# Nanobody design review: a DUF2288 domain-containing protein

A tryptophan at the start of a strand, directly after a loop proline, was the landmark of this site on a DUF2288 domain-containing protein from Pseudomonadota. Around it lay a nonpolar surface fringed with arginines.

Target sequence: MQDEFKSLRDKLHAEFAQVDWKEIERFFSRGMLINVSKELDLLAVAEAMANDDRKSVQFWIDSGGVARMTDDIALDFARRQPALWAVVVAPWILVQERIIH

Starting nanobody: QVQLVESGGGSVQAGGSLRLSCAASGTTLSDAWVGWFRQAPGKEREGVAALNDGLGKTYYADSVKGRFTVSLDNAKNTVYLQMNSLKPEDTALYYCAALIDPSDSLNVWSAFDYWGQGTQVTVSA

Predicted complex (target, then binder):
Amino acid sequence: MQDEFKSLRDKLHAEFAQVDWKEIERFFSRGMLINVSKELDLLAVAEAMANDDRKSVQFWIDSGGVARMTDDIALDFARRQPALWAVVVAPWILVQERIIH
Amino acid sequence: QVQLVESGGGSVQAGGSLRLSCAASGTTLSDAWVGWFRQAPGKEREGVAALNDGLGKTYYADSVKGRFTVSLDNAKNTVYLQMNSLKPEDTALYYCAALIDPSDSLNVWSAFDYWGQGTQVTVSA
């Protein structure tokens, strides 16, 4: 029995955008924001999720690199307003703070 | 409680049009994923269209792209599927579905939470 969202992912195109926290804040309360660790390649994570690569995604979840955004991170983003990358992989919005050196 | 009620199904000849409606109660759809799925006899259920109005995102199956349009009327809390240029292969039971509470299942790929009872669409040659 297939996950119903999987049948729609074949039509998804990853769309990366730099966003302000205010643009995505309302989706935090709906549980849709996924934090992606700064050490991970956001494109690789998005592609794996879009292609239903459950093994890779589970590995990142288990290691803490991909996780539902916590209250602490959301508050930090609201206060600091850092540069954020976002990409929609339905039903999720993957969010990563951009490190600028 | 969250309920989804479909309407607008029926019989139509090929080339015709139908508009399906899905009225939601117990929740709002404006920032939720809401979609239309269909199941023909002897086939697996497939996604037809999905919308998250708050994100401004819509998605369509290749087989319906250009013919079907999904939209949301926030005031009526109702999602629509406009089906034009219908073909016999569009014959199926059509379901509305919504994903409202994804809160516990990141490490499990969640299905949509809530489903309507379905409305039949039959397209004759």

All structures and outcomes here were computed predictions, with nothing measured at the bench. Residues were numbered sequentially along each chain, not by an antibody scheme.

In the starting model, the binder's CDR3 met that tryptophan, W92, through P102 and L106. CDR1 faced the target's R26, F27, R30 and the A90–P91 loop, while CDR2 reached its F27, V88 and I93.

1. G54W, in CDR2, lowered predicted affinity. The glycine backbone had hydrogen-bonded to the target's R26, and the variant could not be placed reliably. Glycine allows backbone shapes that other residues resist, so tryptophan may have strained the loop or simply lacked room.

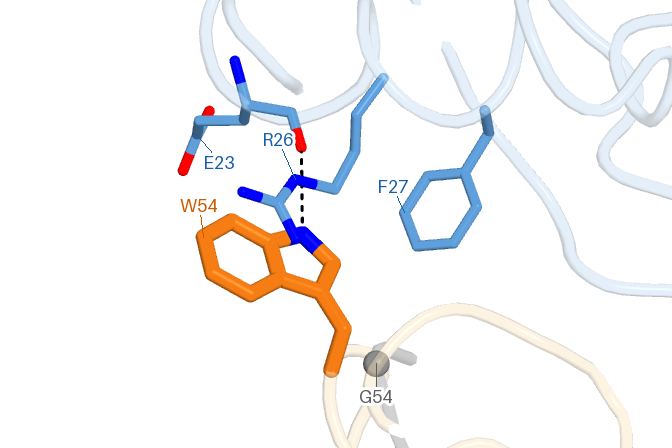
G54W beside target E23, R26 and F27, with the old side chain in gray, the new one in orange and target residues in blue. Throughout, dashed lines are the polar contacts of just the one model drawn; the discussion ignores those that don't recur across predictions.

2. N52R in CDR2 and F112Y in CDR3 together brought a large predicted loss. N52 had grazed the target's F27 and M32, and F112 had rested on its F5. No dependable pose emerged. Both swaps added polarity near nonpolar side chains, a plausible cost, but their effects could not be separated.

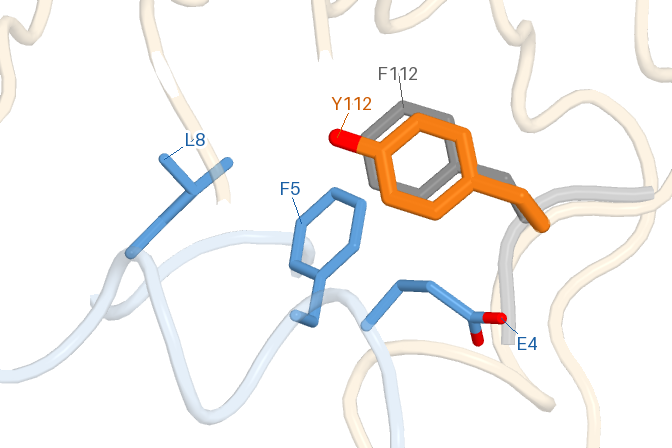
F112Y, with the variant laid onto the earlier pose, near target E4, F5 and L8.

3. With W33P in CDR1, predicted affinity fell sharply. The tryptophan had lain against the target's F5, A90 and P91 and hydrogen-bonded to the P91 backbone. Proline offers neither a broad ring face nor a hydrogen-bond donor, which probably explained why the complex no longer modelled convincingly.

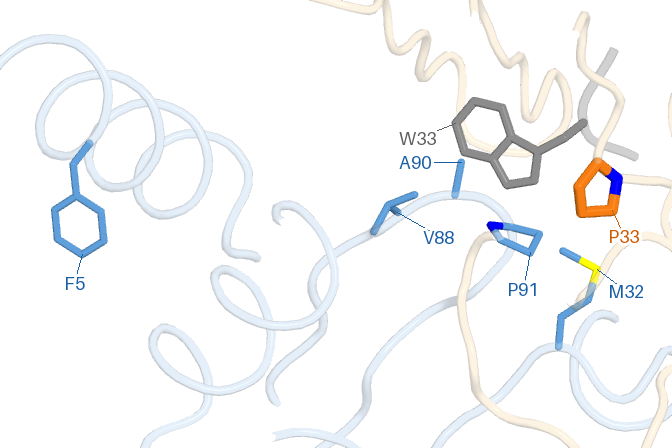
W33P with target F5, M32, V88, A90 and P91.

4. Pairing L55I in CDR2 with D104S in CDR3 produced a large predicted loss. L55 had nestled among the target's F27, V88 and I93, whereas D104 only brushed its R68. The variant's placement was uncertain. Isoleucine branches nearer the backbone and may have fitted poorly, though removing an acid near R68 could also have mattered.

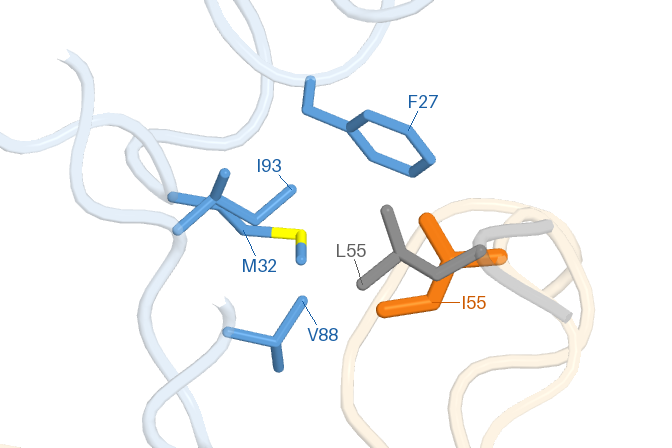
L55I among target F27, M32, V88 and I93.

5. N52E in CDR2 plus L106N in CDR3 sent predicted affinity far down. L106 had packed against the target's I34, A67, R68 and W92, and N52 had sat at the edge of its F27 and M32. With no trustworthy pose to inspect, the cost of burying a new amide or charge was only a likely explanation.

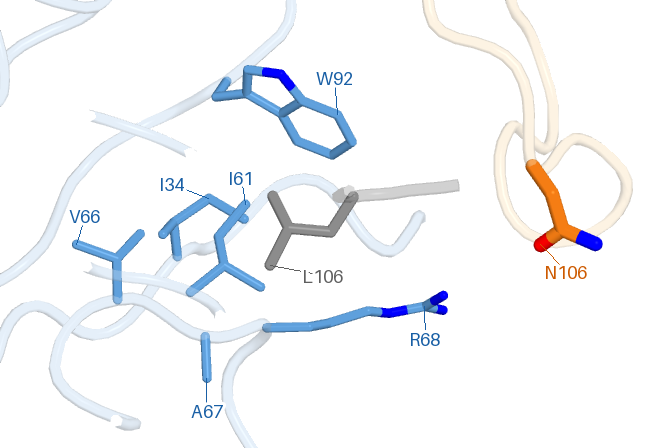
L106N, superimposed on the earlier pose, near target I34, A67, R68 and W92.

6. The CDR3 swap L99R gave a large predicted loss. Leucine had contacted the target's F5 and P91, and the arginine variant found no clear binding position. Neither partner could compensate a buried charge, suggesting that this spot needed a nonpolar side chain.

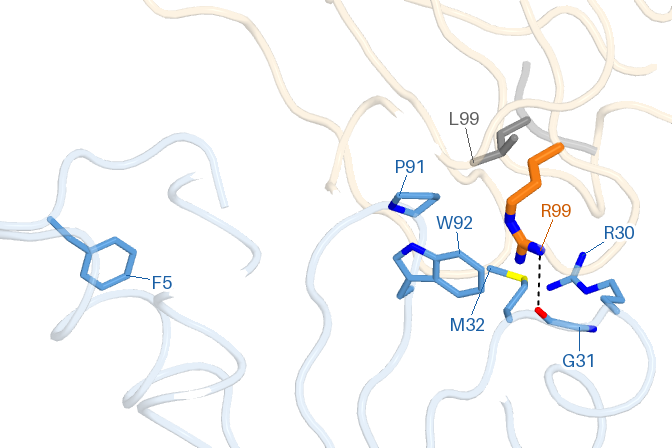
L99R with target F5, R30, M32, P91 and W92.

7. Predicted affinity fell steeply with A32V in CDR1 and L106Y in CDR3. A32 had made only glancing contact with the target's R30, while L106 had sat against its I34 and W92. The new contacts could not be established. Both swaps added bulk, and either might have crowded its surroundings.

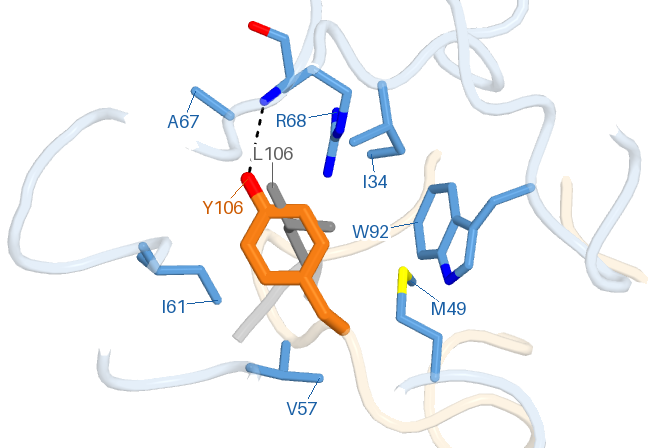
L106Y among target I34, M49, V57, R68 and W92.

8. K57I in CDR2 and D101R in CDR3 raised predicted affinity, and both were carried forward. Position 57 gave up a salt bridge to the target's E15 but stayed against V88, a natural partner for isoleucine. D101 had lacked a steady contact, whereas R101 hydrogen-bonded to the target's S29 backbone and lay along R30, despite the like charge of R68 nearby. The binder's D31 moved its salt bridge from target R26 to R30, and its W33 gained packing on M32 and V88. Neither swap was tested alone, so the credit belonged to the pair.

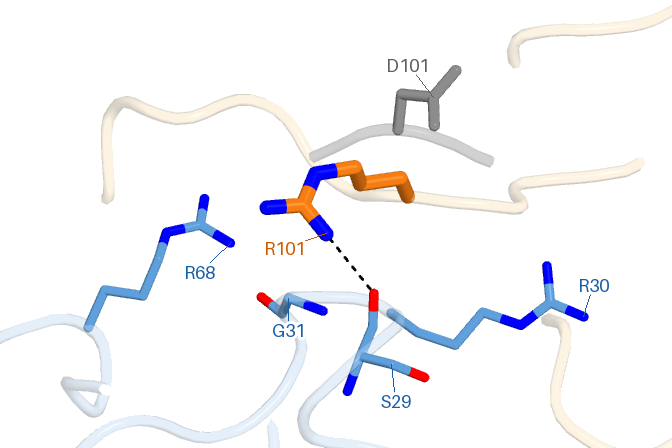
D101R beside target S29, R30, G31 and R68.

9. L55Y, in CDR2, caused a large predicted loss against the new best design so far. Leucine's fit with the target's F27, V88 and I93 gave way to an ill-defined complex. Tyrosine's longer, rigid, hydroxyl-tipped side chain apparently did not suit that nonpolar patch.

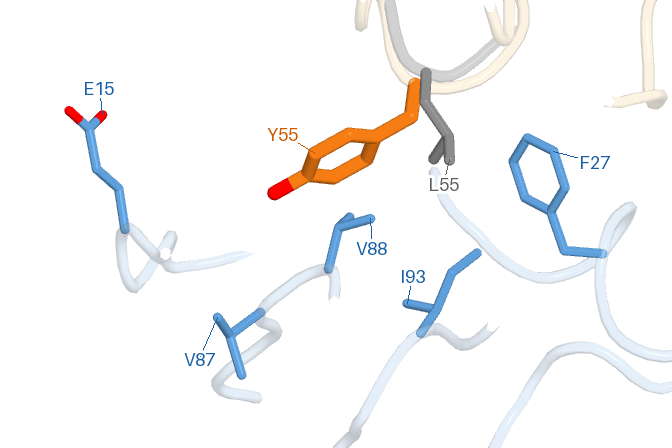
L55Y, overlaid on the earlier pose, near target E15, F27, V88 and I93.

10. S103G, in CDR3, left predicted affinity about level and was not kept. The hydrogen bond to the target's R68 survived, presumably because it came from the backbone and needed no side chain. The binder's F112 lost contact with target E4 at no evident cost.

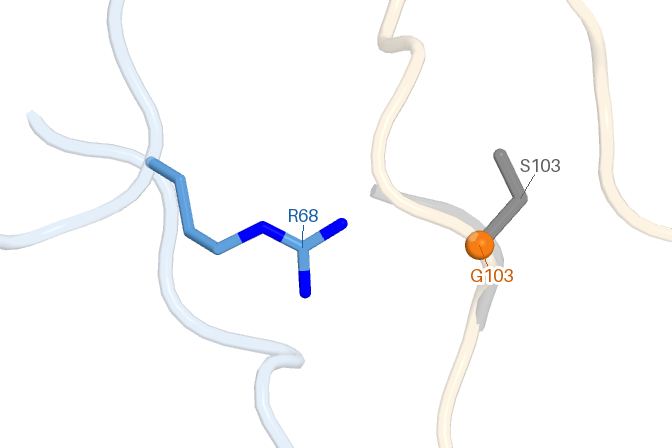
S103G next to target R68.

11. V108L, in CDR3, delivered a predicted gain and joined the best design so far. Valine had had no consistent partner, but leucine reached the target's A90 and P91, probably thanks to its extra length. The pose shifted: the binder's S105 gained a backbone hydrogen bond to target W92, and D31 returned its salt bridge from R30 to R26. The binder's W33 meanwhile drew away from target F5 and V88.

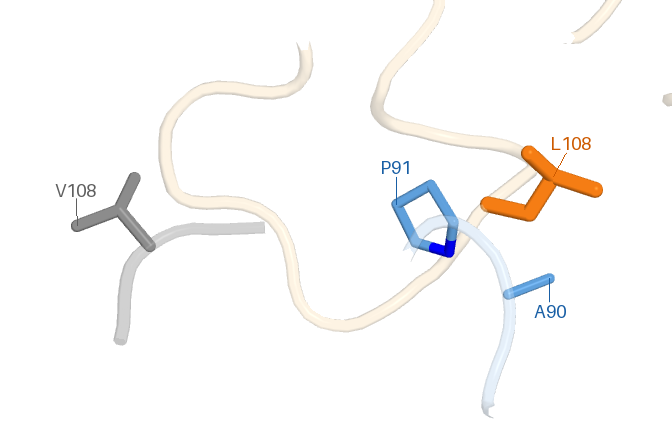
V108L at target A90 and P91, with the old binder laid onto the new pose.

12. With S103D in CDR3, predicted affinity fell. Serine by now only skimmed the target's R68 and W92; aspartate made a backbone hydrogen bond to R68 as the pose moved. An acid near arginine might have seemed helpful, and the contacts did not explain the loss.

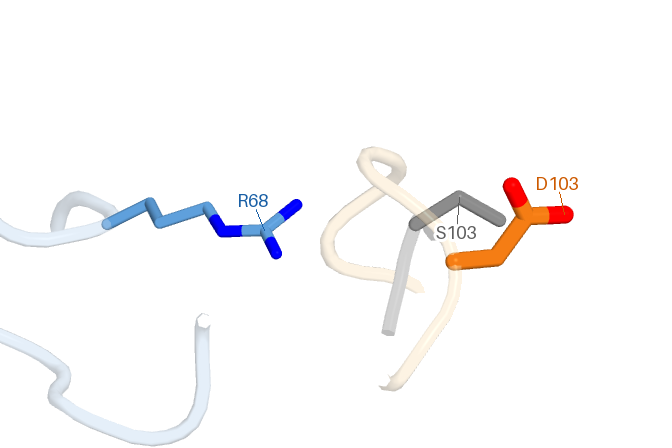
S103D next to target R68.

13. The CDR3 swap I100L made no appreciable difference to predicted affinity, so isoleucine stayed. Both isomers just brushed the target's R30, consistent with a marginal contact where branching mattered little.

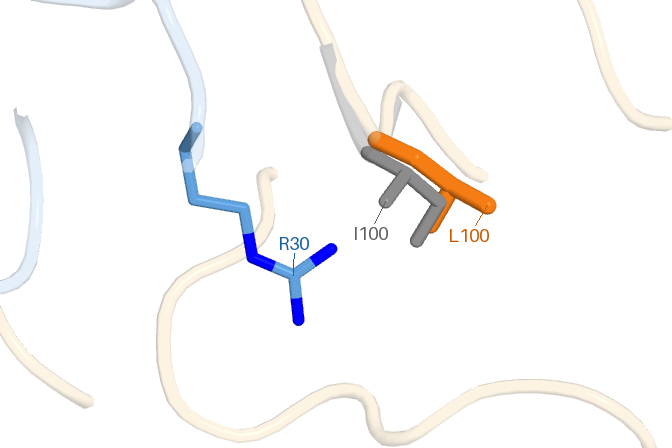
I100L beside target R30.

14. After S103Q in CDR3, predicted affinity held steady, and serine was retained. Light contact with the target's R68 and W92 became a backbone hydrogen bond to R68. Glycine, aspartate and glutamine had all made this bond without a predicted gain, so it was a poor guide to the outcome.

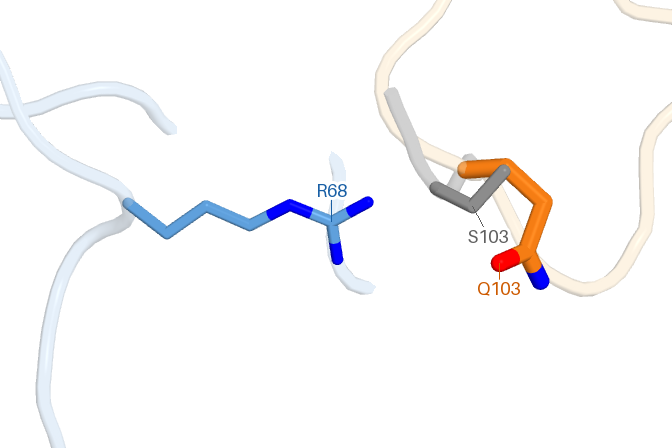
S103Q next to target R68.

15. Combining L55G in CDR2 with L106I in CDR3 led to a large predicted loss. L55 had been seated on the target's F27, V88 and I93, while L106 by this stage only grazed residues including M49, R54, V57 and W92. No credible pose resulted. Removing the side chain at 55 seemed the likelier cause, though this variant did not isolate it.

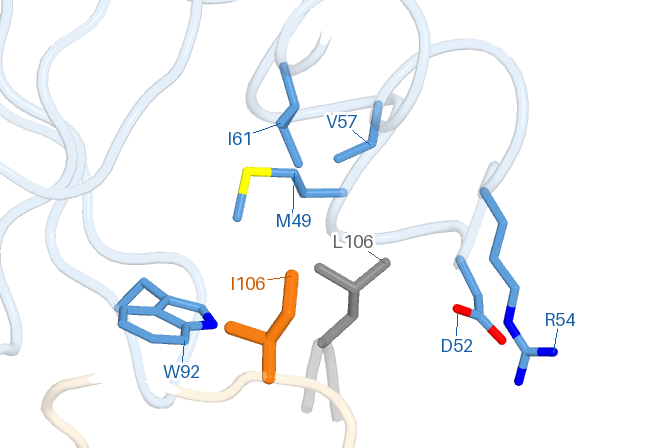
L106I, placed on the earlier pose, near target M49, D52, R54, V57 and W92.

16. L55T, in CDR2, lowered predicted affinity. Threonine kept the contact with the target's F27 but lost V88 and I93, probably being too short and polar to cover the patch. A new backbone hydrogen bond from binder S30 to target R30, and packing of binder L106 on target R54, did not make up the difference.

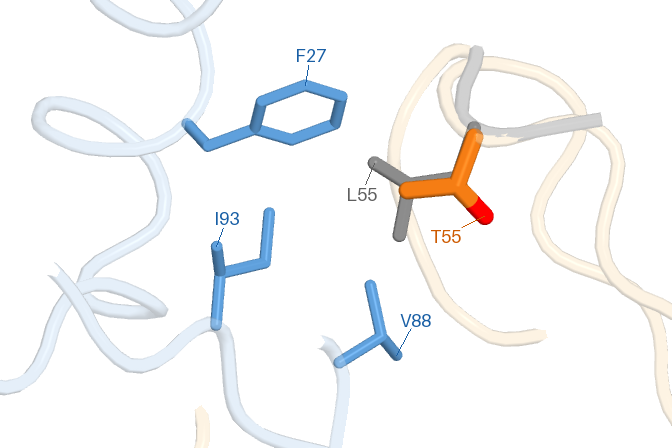
L55T with target F27, V88 and I93.

17. S105F, in CDR3, resulted in a predicted loss. In place of serine's backbone hydrogen bond to the target's W92, phenylalanine packed against I34, I61, V66 and W92. The pose shifted, bringing binder W33 onto target F5 and V88 and framework F37 onto target E4, but taking binder L108 off A90 and P91. The new packing may have been worth less than the contacts it displaced.

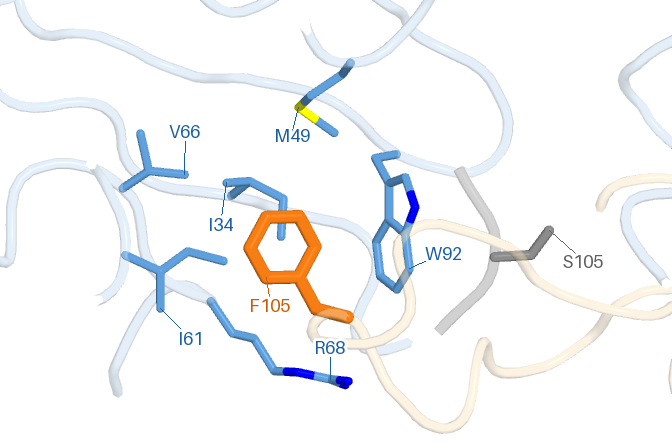
S105F near target I34, I61, V66 and W92, with the old binder laid onto the new pose.

18. L55T in CDR2 together with I100T in CDR3 reduced predicted affinity. T55 touched the target's L12 and F27 but again missed V88 and I93. T100 turned a faint contact with target R30 into a backbone hydrogen bond, and binder S30 also bonded to that arginine. Since L55T alone had brought a predicted loss, it probably accounted for this one too.

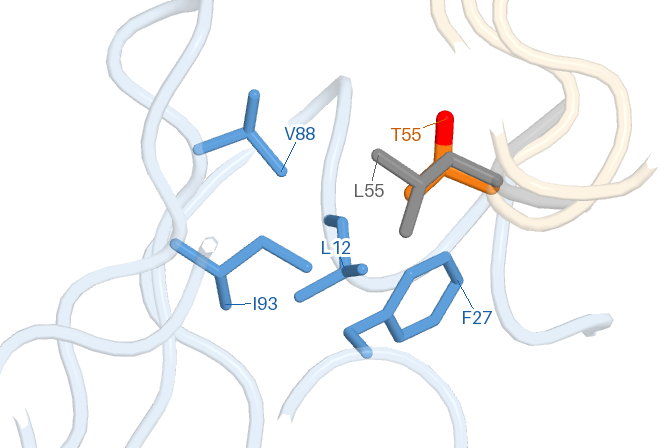
L55T with target L12, F27, V88 and I93.

The best design overall was variant 11, carrying K57I, D101R and V108L. Its predicted affinity was far above that of the start, and its interface was modelled with moderate confidence.

Final sequence: QVQLVESGGGSVQAGGSLRLSCAASGTTLSDAWVGWFRQAPGKEREGVAALNDGLGITYYADSVKGRFTVSLDNAKNTVYLQMNSLKPEDTALYYCAALIRPSDSLNLWSAFDYWGQGTQVTVSA

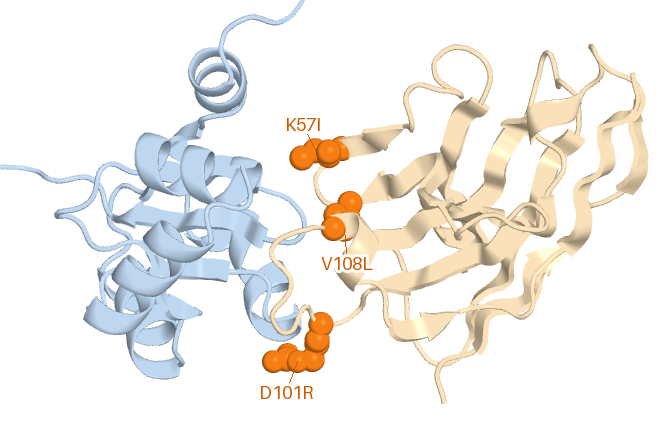
The whole final complex, with the target in pale blue, the binder in pale orange and the side chains changed by K57I, D101R and V108L as orange spheres.

The predictions favored a binder that covered the target's nonpolar surface with closely fitting side chains. Leucine at binder position 55 spanned target F27, V88 and I93, and every variant that replaced it fared worse. Around the target's A90–P91 loop, they favored tryptophan at 33, for packing and a hydrogen bond, and leucines at 99 and 108. The binder's I57, Y59 and P102 extended this cover from target V88 to W92.

At the arginine-rich rim, the favored design used polar groups: binder T28 bonded to target R30, D31 and the G54 backbone engaged R26, and R101, introduced with I57, reached the S29 backbone. Binder positions 100 and 103 tolerated some swaps without benefit. The predictions argued against bulky aromatics at 54, 55 and 105, threonine at 55, proline at 33, arginine at 99 and aspartate at 103. Swaps at 52 and 106 appeared only in pairs with large predicted losses, which warranted caution but left their individual requirements unsettled.